The target was ribonuclease Z from Flavobacteriia.

Target sequence: MISEQHDNYTLLKDEKDDIQDFASFLSRIYDQFKGKNLIVDLLKYEEASLMDLISFLELSNKHRATKQSFVLVNTALSRDEIPDELLVVPTVHEATDVISMEDMERELGF

Starting binder sequence: SGPLYDYVRRKLIRAIRRLKRLIESGAPEEEIIRTAKLIEVILYLNPRAIPYMIKRIIEEALRQ

Backbone model:
């Protein structure tokens, strides 16, 4: 796994070829990412299934419950195919826009 | 319309509905102002996705 630190987020990329193993691995080492906004870059998985993306849902719910952003980056599925509570955007740039908005919302007490 | 637009649109609808409920219930001014600031933040940070759809978003929010 590649981890890139930025001012207001950490970008995570998989070095292997199994998206559900990546979700399981990230869940095992999750404690080191507490308190950080996370972007999980899944762009290399061009044919990801709904179940592949849902494998991140429990971790996303856990992380967002600590008032931190959790955003997947992938293009395989349309928004209508993905549950509302799982935020998936097609580019890292859009993920950073989401994080900036959510940080400002949290500063306002939401 | 992309995934970010849909996410921002849903947040804006919820914020407008919250503001309407607070005004109708006579909530404290501080809560009304805080909610109005939330709407402003959403609009400011999404200038390309929201402005051309704002009328439709407001109409949807007010329908409940």

All structures and binding outcomes described here were computed, and none was measured.

The first candidate combined the binder edits P3A and P47K, and the modelled interaction became stronger. The starting design could not be placed reliably on the target. Now A3, in the binder's first helix, grazed target R79 and V88, while K47, in the second, made no consistent contact. Removing prolines may have favored helical structure, but the effects of the two edits could not be separated. This candidate became the template, the best design so far and the basis for further edits.

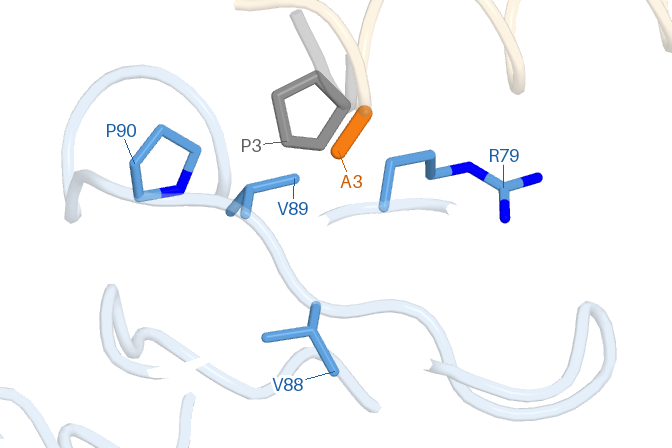
P3A near target R79, V88, V89 and P90, with the old side chain in gray, the new one in orange and target residues in blue. Each close-up shows one of several predicted models, with close polar atoms joined by dashes; the text goes by what most predictions agree on, which may be fewer bonds.

L45I left the modelled interaction essentially unchanged. In the second helix, leucine had rested against target M101 and M104. Isoleucine also reached S100, and binder A3 settled against target R79, but these additions brought no evident benefit. The template was kept.

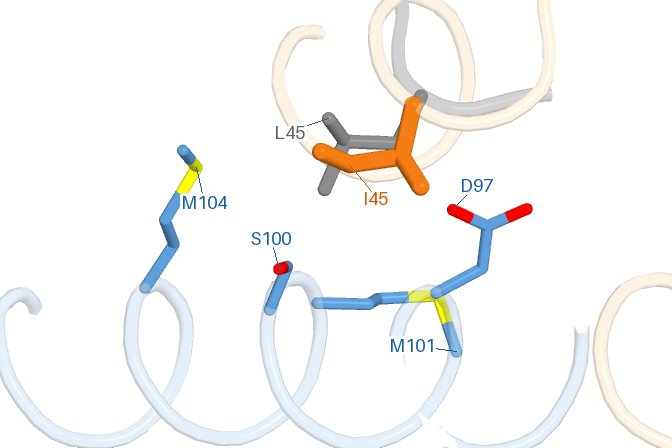
L45I beside target D97, S100, M101 and M104.

With L45F, the modelled interaction strengthened. Phenylalanine retained target M101 and M104 and added S100, although binder Y7 lost contact with target V98. Isoleucine had reached the same residues, so the gain probably came from the larger aromatic ring fitting better against the flexible methionines. L45F was carried forward.

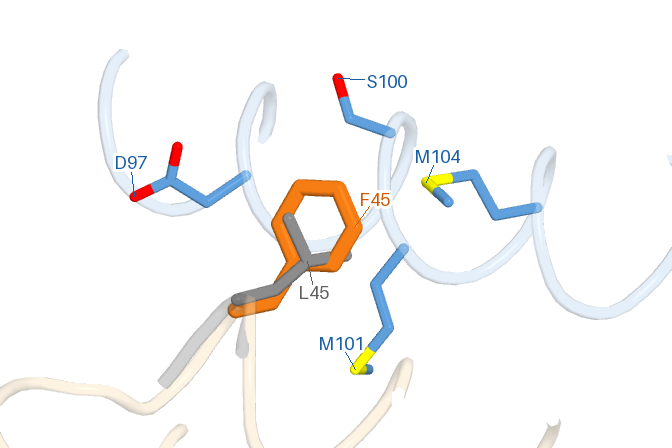
L45F beside target D97, S100, M101 and M104.

E40A made no appreciable difference to the modelled interaction and was not adopted. Neither side chain engaged the target consistently from this second-helix position. Binder Y7 lost its packing with target M101, at no apparent cost.

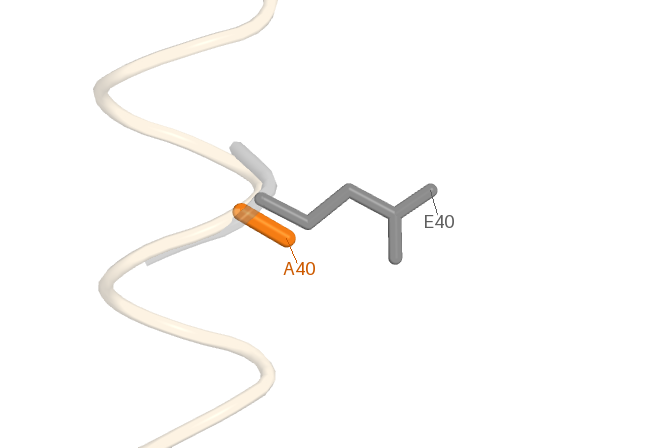
E40A, with no target residue close enough to be drawn.

After L38F, the modelled interaction was far weaker. Leucine, in the second helix, had nestled against target E105 and F110, whereas the variant had no reliable binding position. The ring may have been too bulky or rigid for the space. The template retained L38.

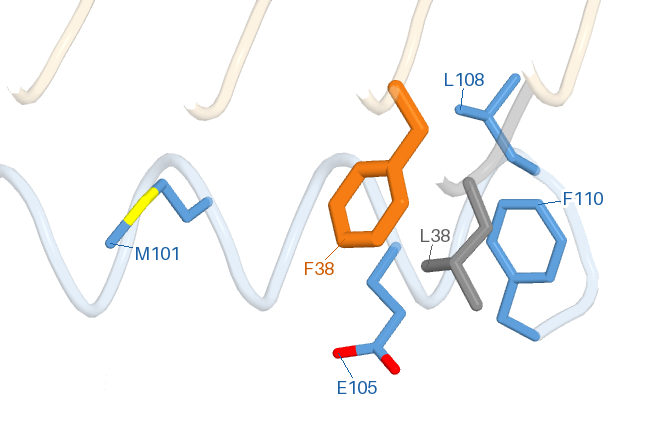
L38F with target M101, E105, L108 and F110.

R34Y weakened the modelled interaction and was set aside. Arginine, in the second helix, had hydrogen-bonded to the backbone of target L108 and lain against F110. Tyrosine lost both contacts and leaned on L108 instead, a change that may have mattered in this template.

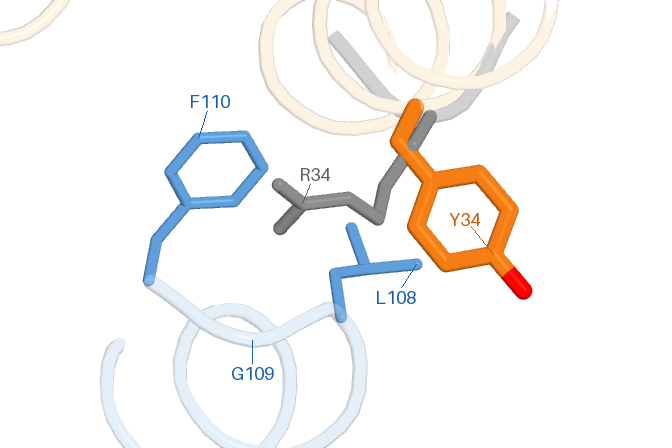
R34Y near target L108, G109 and F110.

L38E made the modelled interaction much weaker and was discarded. Leucine's contacts with target E105 and F110 gave way to an uncertain placement of the whole binder. Glutamate would have brought a negative charge close to E105 and removed nonpolar surface from F110. Together with L38F, this suggested that both shape and hydrophobicity mattered here.

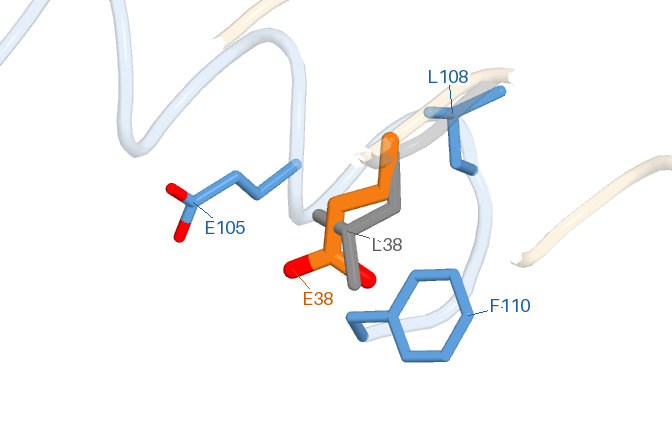
L38E, superimposed on the earlier design's pose, with target E105, L108 and F110.

N46L produced a far stronger modelled interaction. Asparagine, in the second helix, had only brushed target M101, and leucine had no persistent target contact, so direct packing did not explain the gain. Elsewhere, binder R48 formed a salt bridge with target D97, binder Y52 met target H93, and binder Y7 regained target V98, while binder S1 lost its hydrogen bonding to target E94. Leucine favors helices more than asparagine does and may have steadied the second helix, positioning its other side chains. This candidate became the template.

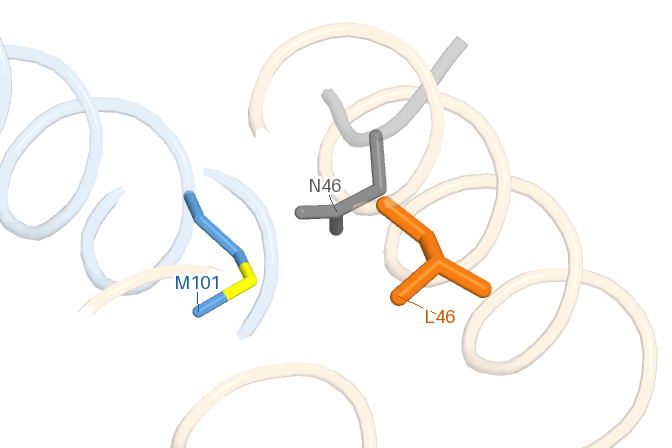
N46L near target M101.

The modelled interaction held steady with R34L. Leucine gave up arginine's hydrogen bond to the target L108 backbone but lay against both L108 and F110. Nonpolar contact appeared sufficient in this template, though it offered no advantage, and R34 stayed.

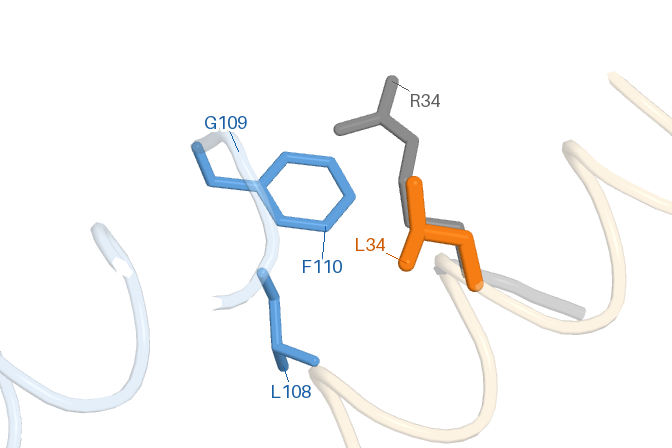
R34L near target L108, G109 and F110.

Pairing V8I with I50T gave a modelled interaction comparable to the template's. In the first helix, isoleucine touched target M101 as valine had, while position 50, in the second, had no stable target contact with either side chain. Binder A3 gained packing with target R79. Neither edit was retained.

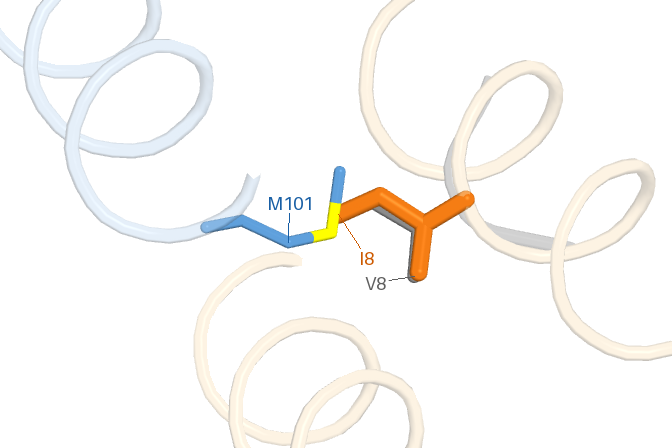
V8I beside target M101.

I23L had no clear effect on the modelled interaction and was not kept. The edit exchanged similar hydrophobic side chains in the first helix, and neither made lasting contact with the target.

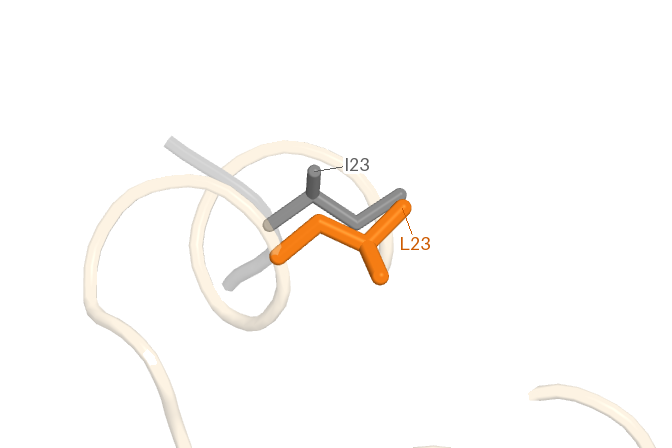
I23L, with no target residue within drawing range.

When R10N and K37H were introduced together, the modelled interaction stayed about the same. Asparagine removed a positive charge in the first helix that had sat near the positive target R79, and made no regular contact itself. In the second helix, histidine rested on target L108 as lysine had. Any relief of repulsion did not show in the pair's outcome, and the template stood.

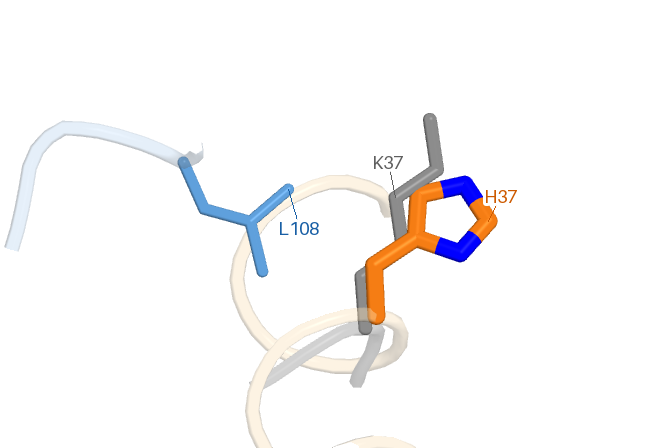
K37H beside target L108.

D6N neither strengthened nor weakened the modelled interaction noticeably. Aspartate, in the first helix, had lain against target R79. Asparagine lost that contact, and binder R10 was no longer close to R79. Losing a favorable and an unfavorable neighbor together may have balanced out. D6 was retained.

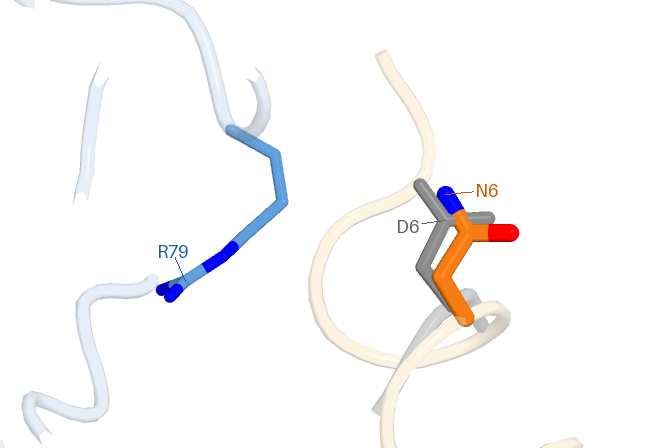
D6N near target R79.

Y7L left the modelled interaction at about the same strength. From the first helix, tyrosine had hydrogen-bonded to target R64 and E102 and contacted L87, V98 and M101. Leucine kept only L87 and V98, suggesting that this hydrophobic packing was sufficient and the hydrogen bonds added little overall. The template kept Y7.

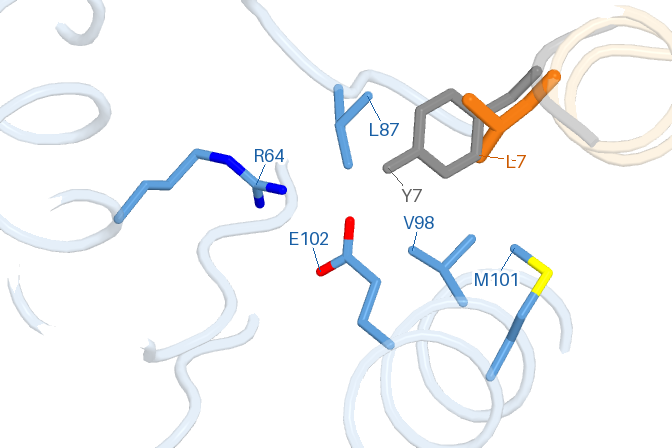
Y7L among target R64, L87, V98, M101 and E102.

R34Y was tried again, now on the template containing N46L, and the modelled interaction showed little change. Tyrosine again lacked the hydrogen bond to the target L108 backbone, but this time preserved contact with F110. That contact, or a more secure interface elsewhere, might explain why the earlier penalty did not recur. The edit was not carried forward.

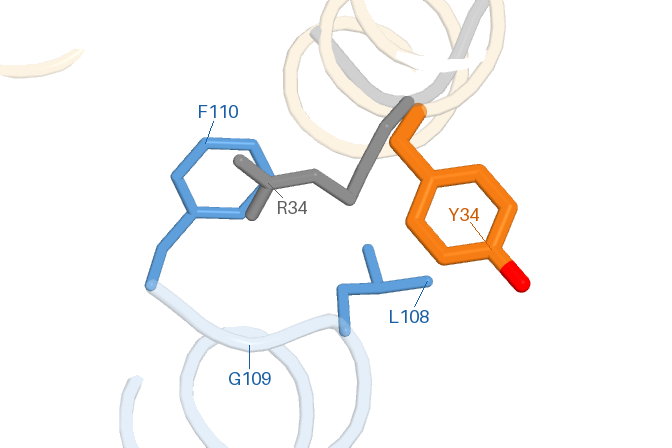
R34Y in the template containing N46L, near target L108, G109 and F110.

With R34K, the modelled interaction was likewise about level, and the template was kept. Lysine retained the positive charge and the contact with target F110, but not the hydrogen bond to the L108 backbone. Every tolerated replacement here had maintained contact with F110.

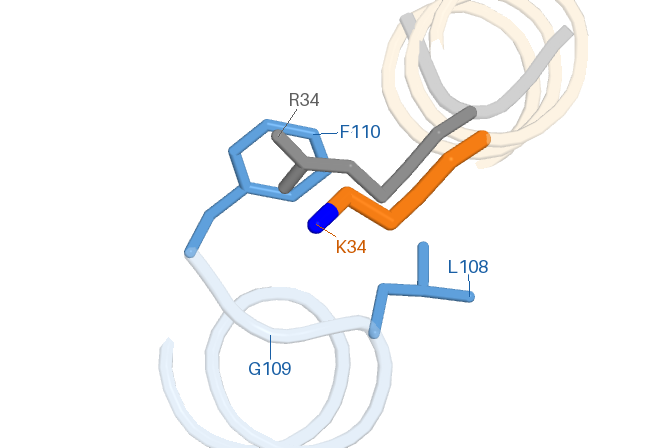
R34K near target L108, G109 and F110.

The best design overall carried P3A, L45F, N46L and P47K. Its modelled interaction was far stronger than that of the starting design, and its interface was predicted with confidence.

Final binder sequence: SGALYDYVRRKLIRAIRRLKRLIESGAPEEEIIRTAKLIEVILYFLKRAIPYMIKRIIEEALRQ

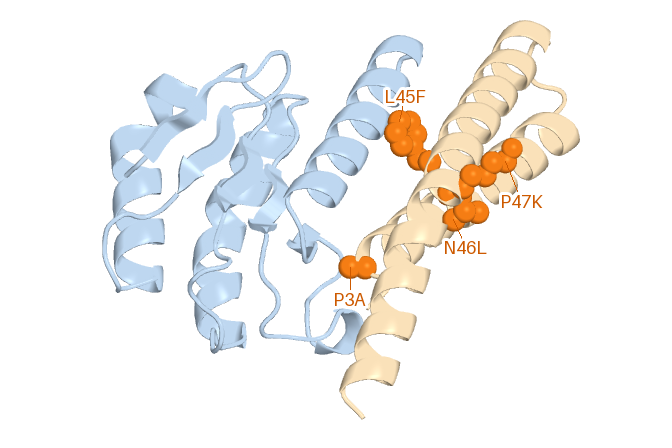
The final complex, with the target in pale blue, the binder in pale orange and side chains differing from the start as orange spheres.

For this target, the predictions favored hydrophobic packing along its C-terminal helix and the adjoining tail. Binder position 38 called for leucine against target E105 and F110, and position 45 did best with phenylalanine against target M101 and M104, with binder V8 and V41 also covering these methionines. At position 46, helix-favoring leucine was preferred to asparagine despite making no steady target contact. Position 7 accepted tyrosine or leucine against target L87 and V98, and position 34 accepted varied side chains that reached target F110.

Around this core, binder K11, R48 and R56 formed salt bridges with target E105, D97 and E94, respectively, and binder Y52 lay against target H93 and E94. These contacts suggested a preference for positive charges facing the acidic helix, although those positions were never edited. The models also favored replacing the prolines at binder positions 3 and 47, which were tested only as a pair. The clearest choices to avoid were a bulky ring or a negative charge at position 38, with loss of the F110 contact from position 34 a less certain risk.